# Reshaping a minibinder against an anti-sigma factor antagonist

A single phenylalanine supplied the only aromatic ring in this site on the target, a bacterial anti-sigma factor antagonist. The rest was a mostly helical surface of aliphatic, polar and charged side chains. All structures and effects on binding described here came from computation, not from experiment.

Target sequence: MLEGGRLGRSAVISPVGEVDMHESPALRETLLAAVADRPAAVVADLAGVTFMDSSGVATLVEAMKAAKAAGVRFSLCSMSGKVRDVFELARLDKFFTLAATRREALGG

Starting minibinder, 89 residues: MSYSPYKKEIRILLSVLKVFVEHDPEAKELLDTIFDDGPYTLSFFKKLRRLVKRQIKDPKIDEEDREFYEMVYDFFDGLVEEFEEEEEQ

Here is the predicted structure of the unmutated complex.
């Protein structure tokens, strides 16, 4: 289940469950729409994500690049160890803004 | 070529690279052939390395994209070197 929302001047998108080739298109659409609104920041809160494969990772990269082009801050938060391992395996962790919690990602 | 220890890394990096080069027809065509776990050839990795180097040398490239491409170049250059060392035995 995908969840999106705004907290003040930021948008928070909270995908739930497995993010694979079947779920990635819906996540992509949600993230790009949030970026197009030009909020101060878009946060992908991954607390509910139980699995992510290469399609999910590529989707987050696409959102990050779109956010940069639009001048929108983009960050990820609340990664499980399993999901974090996928990012670290490909050395992508240093190309994203990573926060431990949603509050940290929102600047708190 | 024995790239099996790196299969997950290769798959992730190629998927992400496809996002970075979506407006480059030559790179996109090459990457469109890789939706499964290979087999990848030395020739494929050499073509990929060359195309990534071209992105690095683009004077219009922004710094963060260049850093990404340099990381990708180093990874696949290492694979090519490993392949060539095995052939020299």
């Amino acid at each position: 289940m995908l969840e999106g929302g705004r907290l003040g001047r930021s948008a928070v998108i909270s995908p739930v469950g497995e993010v694979d080739m079947h779920e990635s298109p819906a996540l992509r659409e949600t993230l790009l729409a949030a970026v197009a609104d030009r909020p101060a920041a878009v946060v992908a809160d991954l607390a509910g994500v139980t699995f992510m494969d290469s399609s999910g990772v590529a989707t987050l990269v696409e959102a990050m690049k779109a956010a940069k082009a639009a001048g929108v801050r983009f960050s990820l938060c609340s990664m499980s160890g399993k999901v974090r391992d996928v990012f670290e395996l490909a050395r992508l962790d240093k190309f994203f803004t990573l926060a431990a919690t949603r509050r940290e990602a929102l600047g708190g | 070529m024995s790239y099996s220890p790196y299969k997950k890394e290769i798959r992730i990096l190629l998927s992400v690279l496809k996002v970075f080069v979506e407006h480059d027809p030559e790179a996109k065509e090459l990457l469109d052939t890789i939706f499964d776990d290979g087999p990848y050839t030395l020739s494929f990795f050499k073509k990929l390395r060359r195309l990534v180097k071209r992105q690095i040398k683009d004077p219009k490239i922004d710094e963060e994209d260049r850093e990404f491409y340099e990381m990708v170049y180093d990874f696949f250059d290492g694979l090519v070197e490993e392949f060539e060392e095995e052939e020299e035995q």

The binder met the target mainly through helices 1 and 4. Each mutant carried binder substitutions made on the running best, the design most favored up to that point, and was compared with it.

## Glutamate 9 to arginine

Binder Glu9, in helix 1, rested against target Leu89. In the prediction, the arginine variant behaved as an improved binder and became the running best.

Arg9 kept that contact and added a hydrogen bond to the Leu89 backbone. This bond plausibly outweighed any repulsion from nearby target Arg91.

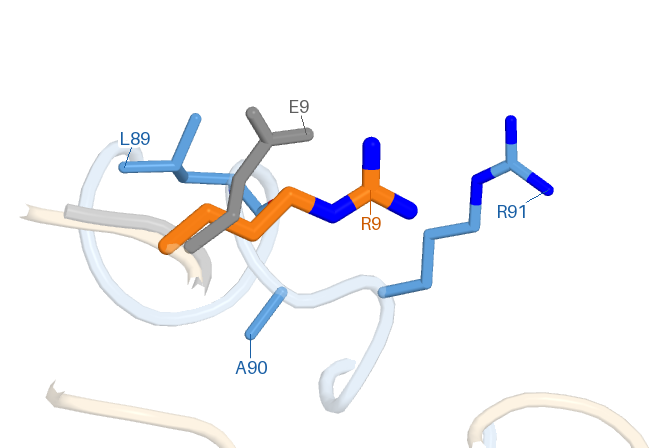
Glutamate 9 (gray) to arginine (orange) is shown with target Leu89, Ala90 and Arg91 (blue). Dashes in these pictures mark polar contacts in a single prediction; the text follows the consensus of the predictions, so the two can differ.

## Arginine 9 to asparagine, isoleucine 12 to valine, phenylalanine 68 to leucine

Binder Arg9 bonded to target Leu89, Ile12 touched target Ser54 and Ala90, and Phe68, in helix 4, met target Leu92 and Phe95. The mutant's predicted binding was far worse than that of the running best.

Asn9 and Val12 kept those partners, but Leu68 lost Leu92, and binder Asp65 lost its salt bridge to target Lys65. Smaller side chains may have filled the interface less well, though no single substitution could be blamed.

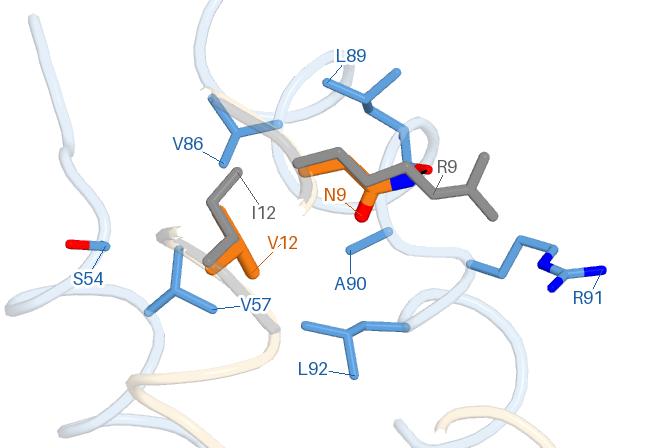
Isoleucine 12 to valine and arginine 9 to asparagine are shown with target Ser54, Leu89 and Ala90.

## Lysine 8 to proline, phenylalanine 20 to tyrosine, phenylalanine 35 to tyrosine

Binder Lys8 touched target Leu89, Phe20 lay against target Val61 and Lys65, and loop residue Phe35 had no lasting contact. According to the model, the substitutions likely enhanced binding, and all three were carried forward.

Pro8 only grazed Leu89, Tyr20 kept both partners, and Tyr35 stayed unengaged. Binder Met71 gained contact with target Phe95, suggesting a subtle resettling, but the source of the benefit remained unclear.

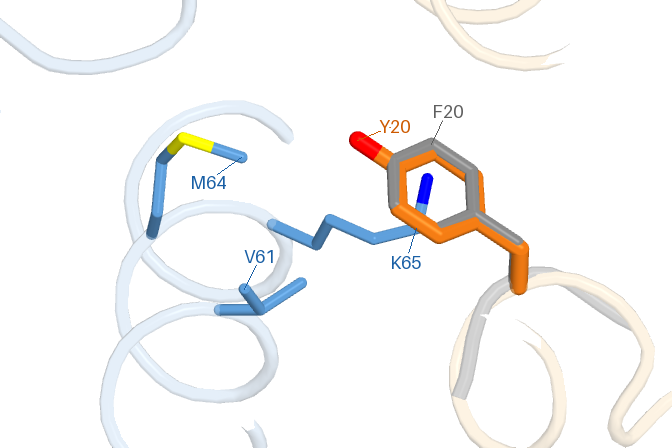
Phenylalanine 20 to tyrosine is shown with target Val61, Met64 and Lys65.

## Arginine 9 to glutamate

Binder Arg9, hydrogen-bonded to the backbone of target Leu89, reverted to glutamate. The predicted grip on the target was thereby loosened.

Glu9 touched target Leu89 and Ala90 without that bond. A carboxylate cannot donate to a backbone carbonyl, so hydrogen bonding apparently mattered more here than complementing the charge of target Arg91.

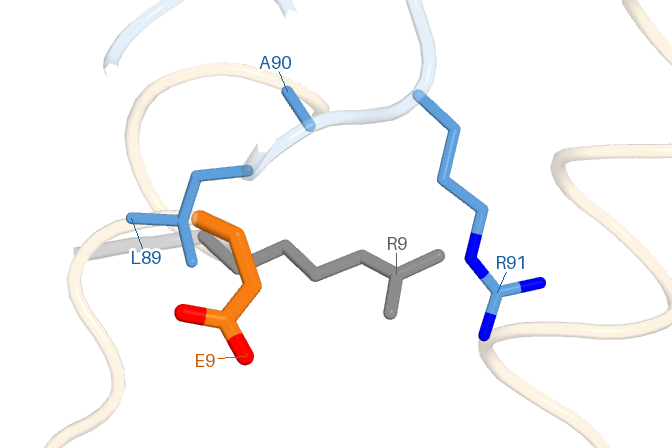
Arginine 9 to glutamate is shown with target Leu89, Ala90 and Arg91.

## Valine 16 to tryptophan

Binder Val16, in helix 1, sat against target Val61 and Leu92. With tryptophan in place, the modelled binder fell far short of the running best.

Trp16 kept both partners and reached target Phe95, while binder Phe68 lost Leu92. The large indole probably crowded a space shared by the two binder helices.

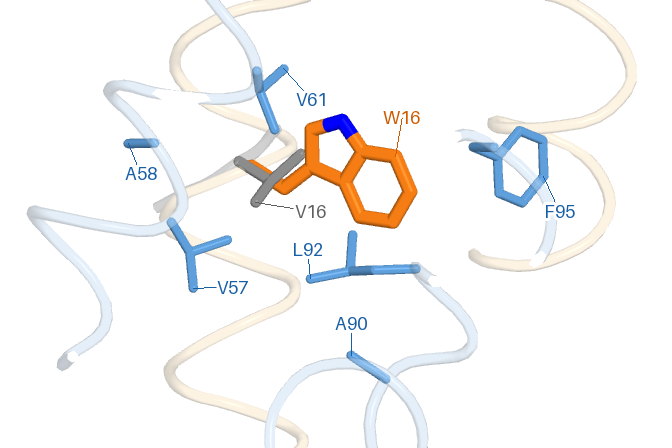
Valine 16 to tryptophan is shown with target Val61, Leu92 and Phe95.

## Valine 16 to alanine, glutamate 64 to proline, methionine 71 to isoleucine

Binder Val16 touched target Val61 and Leu92; in helix 4, Glu64 paired with target Lys68 and Met71 met target Phe95. This variant behaved as a compromised binder in the prediction.

Ile71 retained Phe95, but Ala16 scarcely reached its partners and Pro64 lost the salt bridge. Either loss could have contributed, as could proline's tendency to disturb helices.

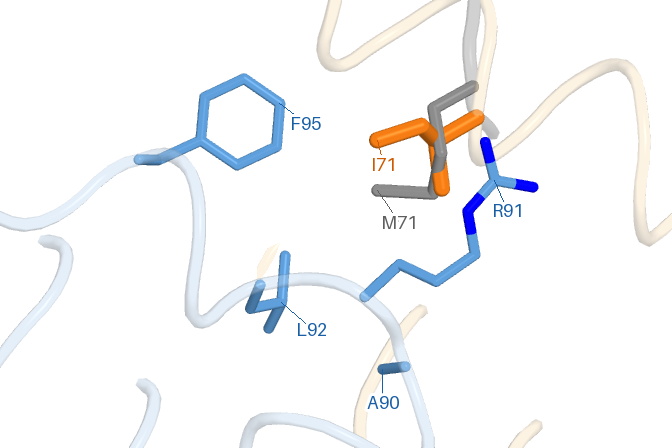
Methionine 71 to isoleucine is shown with target Arg91, Leu92 and Phe95.

## Leucine 13 to tyrosine

Binder Leu13, in helix 1, leaned on target Ala90. Predicted binding with tyrosine was about equal to that of the running best, which was retained.

Tyr13 added a hydrogen bond to the Ala90 backbone. Elsewhere, binder Glu67 paired with target Lys94, while binder Arg11 and Val16 lost target Ser54 and Leu92, respectively. Gains and losses perhaps cancelled.

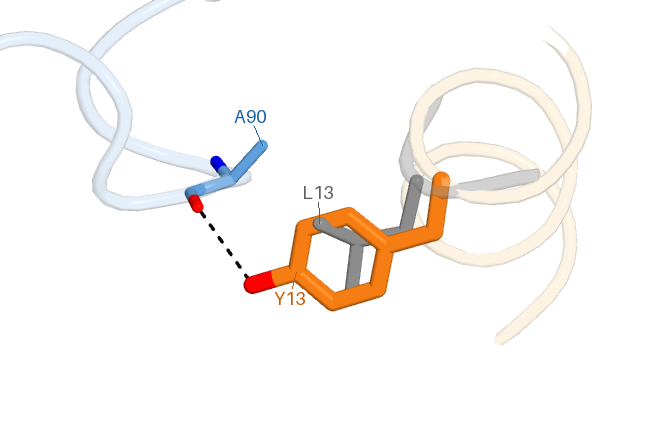
Leucine 13 to tyrosine is shown with target Ala90.

## Arginine 9 to glutamate, aspartate 65 to leucine, glutamate 67 to leucine

Binder Arg9 bonded to target Leu89; in helix 4, Asp65 paired with target Lys65 and Glu67 touched target Phe95. The model indicated that these substitutions likely diminished binding greatly.

Glu9 lacked the backbone bond, and neither leucine found a steady partner. Losing the salt bridge probably compounded the cost already seen at position 9.

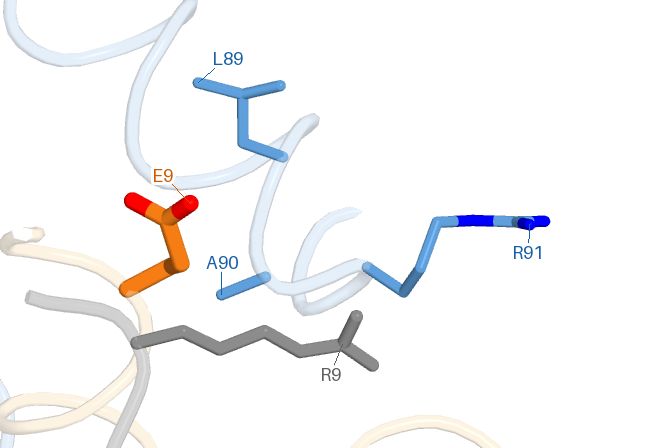
Arginine 9 to glutamate is shown with target Leu89, Ala90 and Arg91.

## Arginine 11 to methionine, lysine 18 to glycine, aspartate 62 to glutamate

In binder helix 1, Arg11 touched target Ser54 and Lys18 had no steady partner; loop residue Asp62 formed a salt bridge with target Lys68. The substitutions sharply loosened the predicted grip.

The mutant could not be placed reliably on the target, so contacts offered no explanation. Flexible glycine might have destabilized the helix.

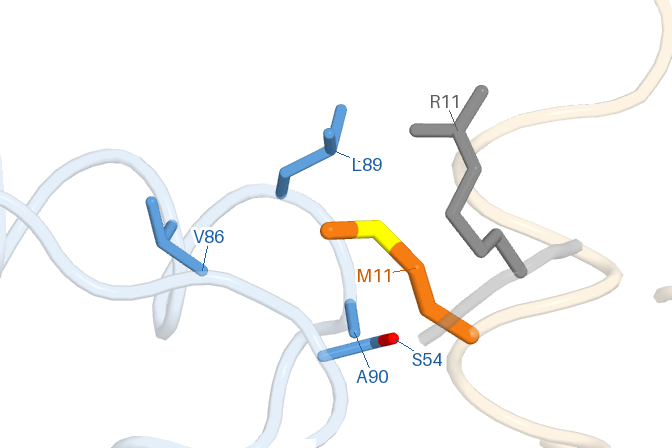
Arginine 11 to methionine is overlaid on the earlier design's pose, with target Ser54, Val86 and Leu89.

## Arginine 9 to glutamine, aspartate 62 to glutamate, phenylalanine 68 to methionine

Binder Arg9 bonded to target Leu89, Asp62 paired with target Lys68, and Phe68 covered target Leu92 and Phe95. With these substitutions, the modelled binder appeared to underperform the running best.

Gln9 preserved the backbone bond and Met68 both contacts, but binder Glu62 made no salt bridge. That loss, or removal of the aromatic ring, may have mattered.

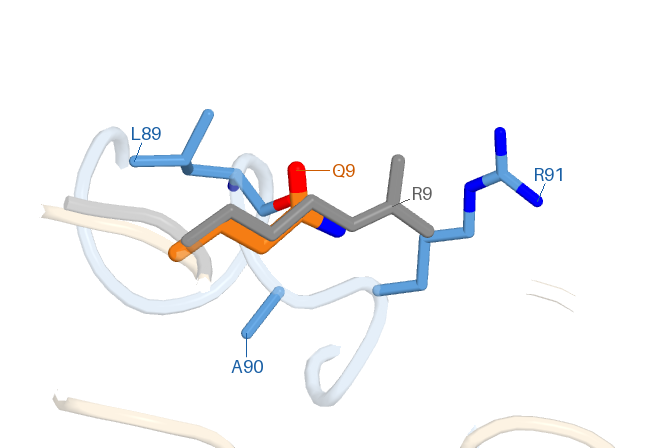
Arginine 9 to glutamine is shown with target Leu89, Ala90 and Arg91.

## Arginine 9 to glutamate, arginine 11 to methionine, glutamate 81 to aspartate

Binder Arg9 and Arg11 engaged target Leu89 and Ser54, respectively, while Glu81, in helix 4, had no lasting contact. The variant behaved as a severely compromised binder in the model.

Glu9 lost the backbone bond, Met11 only brushed Ser54, and Asp81 remained unengaged. Weaker anchoring of helix 1 was a plausible cause, despite a new contact between binder Phe75 and target Arg91.

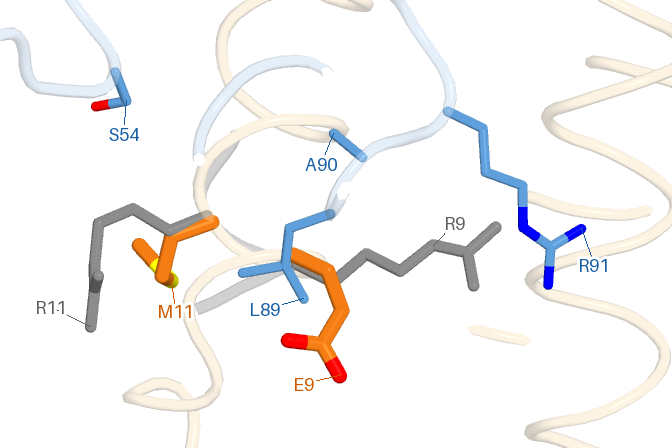
Arginine 9 to glutamate and arginine 11 to methionine are shown with target Ser54 and Leu89.

## Arginine 11 to lysine

Binder Arg11 lay against target Ser54. Computed binding with lysine was likely equal to that of the running best, so arginine stayed.

Lys11 kept the positive charge but hardly reached Ser54, suggesting that this contact contributed little by itself.

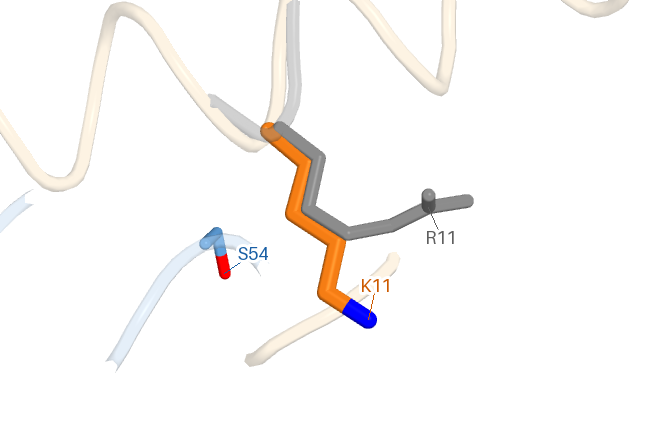
Arginine 11 to lysine is shown with target Ser54.

## Serine 15 to alanine

Binder Ser15, in helix 1, touched and hydrogen-bonded to target Ser54. By the model's account, alanine likely had no appreciable effect on binding, and it was not kept.

Ala15 held the contact without the bond. The hydroxyl seemed dispensable, perhaps because water could satisfy Ser54 equally well.

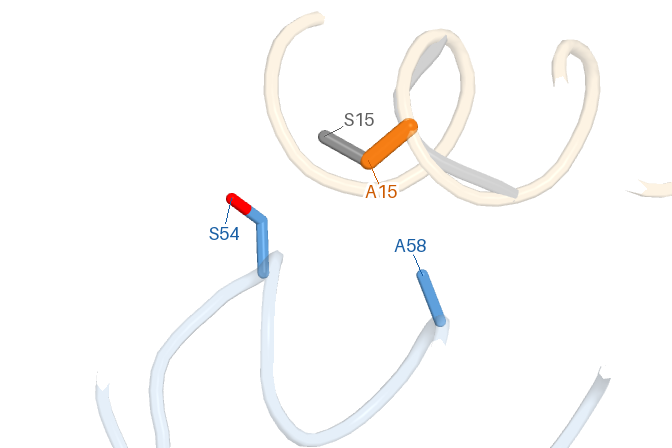
Serine 15 to alanine is shown with target Ser54 and Ala58.

## Lysine 60 to glutamate

Binder Lys60 occupied a loop and had no regular target partner. Reversing its charge left the predicted grip about as it was, and the running best stood.

Glu60 found no partner either, which probably explained the indifference.

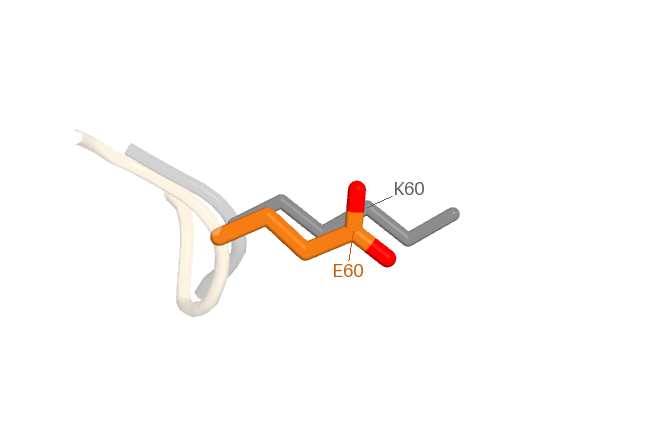
Lysine 60 to glutamate is shown with no target residue near enough to draw.

## Isoleucine 12 to arginine

Binder Ile12, in helix 1, nestled among target Ser54, Val86 and Ala90. With arginine in place, the binder was predicted to trail the running best by a wide margin.

Arg12 kept those neighbors, reached target Val57 and hydrogen-bonded to Ser54, which lost its bond to binder Ser15. Burying a charge in this largely nonpolar patch probably cost more than the added contacts returned.

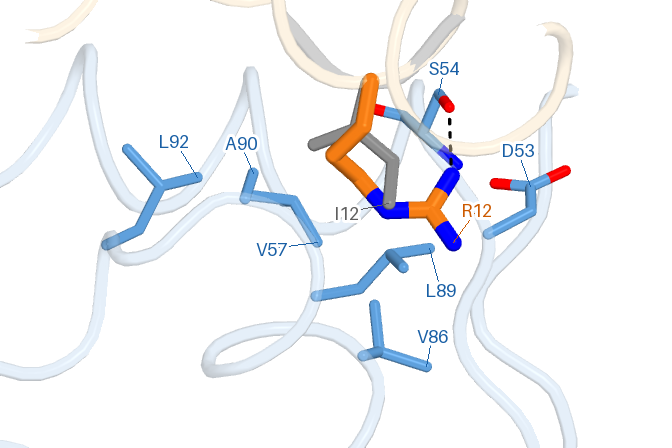
Isoleucine 12 to arginine is shown with target Ser54, Val57, Val86 and Ala90.

## Isoleucine 12 to histidine, aspartate 62 to glutamate, glutamate 64 to tyrosine

Binder Ile12 occupied that same patch, while Asp62 and Glu64 both paired with target Lys68. The modelled variant behaved as a much poorer binder.

His12 gained target Asp53 but lost Ala90. Tyr64 touched target Met64, Lys68 and Phe95 and bonded to the Phe95 backbone, yet both salt bridges vanished. Their loss and the polar ring at position 12 were both plausible contributors.

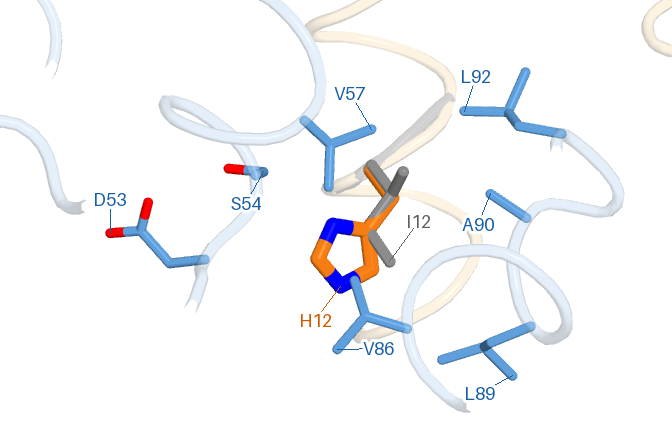
Isoleucine 12 to histidine is shown with target Asp53, Ser54, Val86 and Ala90.

## Arginine 11 to tyrosine, valine 19 to arginine, aspartate 62 to glutamine

Binder Arg11 touched target Ser54, Val19 in helix 1 met target Ala58, Val61 and Glu62, and Asp62 paired with target Lys68. Predicted binding was far worse than that of the running best.

No trustworthy arrangement of the complex emerged. Arginine may have been too large and polar for valine's place, but that remained conjecture.

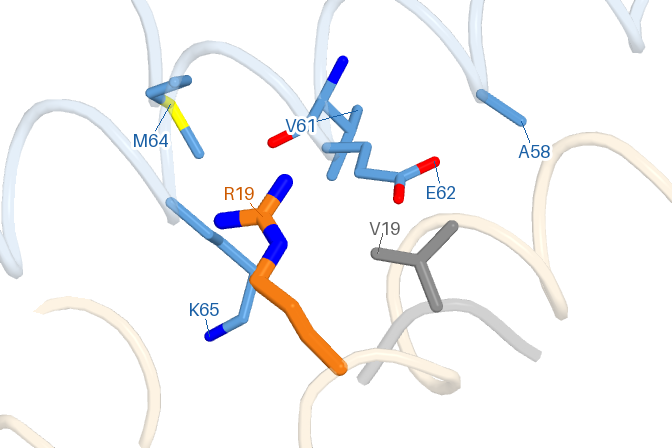
Valine 19 to arginine is overlaid on the earlier design's pose, with target Ala58, Val61 and Glu62.

## Methionine 71 to aspartate

Binder Met71 rested on target Phe95. The model suggested that aspartate likely left binding unchanged, and methionine was retained.

Binder Asp71 and Glu67 both formed salt bridges with target Lys94, which may have compensated for the lost nonpolar contact.

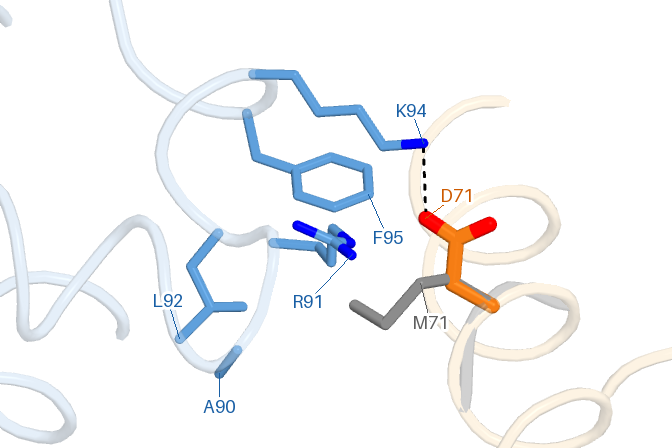
Methionine 71 to aspartate is shown with target Lys94 and Phe95.

## The final design and what the target favored

The overall best carried lysine 8 to proline, glutamate 9 to arginine, phenylalanine 20 to tyrosine and phenylalanine 35 to tyrosine. It was predicted to bind far better than the start, with a confidently modelled interface.

Final sequence: MSYSPYKPRIRILLSVLKVYVEHDPEAKELLDTIYDDGPYTLSFFKKLRRLVKRQIKDPKIDEEDREFYEMVYDFFDGLVEEFEEEEEQ

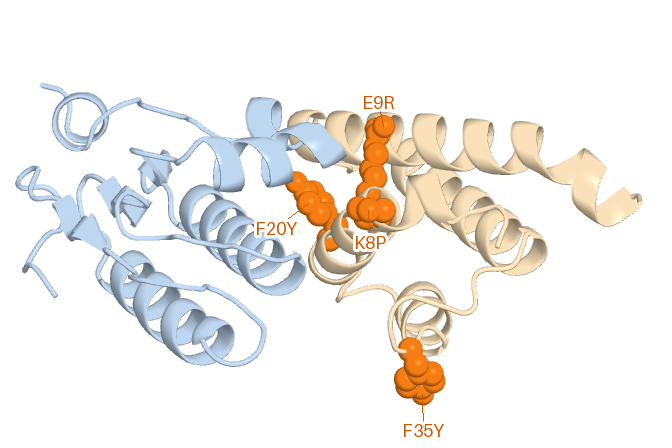
The final complex is shown with the target pale blue, the binder pale orange and the changed side chains as orange spheres.

The predictions favored medium-sized nonpolar side chains along binder helix 1: Ile12 against target Val86 and Ala90, and Val16 against target Val61 and Leu92. They also favored arginine over glutamate at position 9, apparently as a hydrogen-bond donor to the target's Leu89 backbone.

Combined substitutions gave less certain support to binder Val19, to the ring of Phe68 against target Leu92 and Phe95, and to binder Asp62, Glu64 and Asp65 opposite target Lys68 and Lys65. Binder Pro8, Tyr20 and Tyr35 were tested only as a group, while positions 11, 13, 15, 60 and 71 each tolerated the substitution tried alone.

The predictions argued against a buried charge at binder position 12, great bulk at 16, glutamate at 9 and, more tentatively, loss of the salt bridges. Extra contacts did not reliably improve predicted binding; side chains suited in size and polarity to their surroundings appeared to matter more.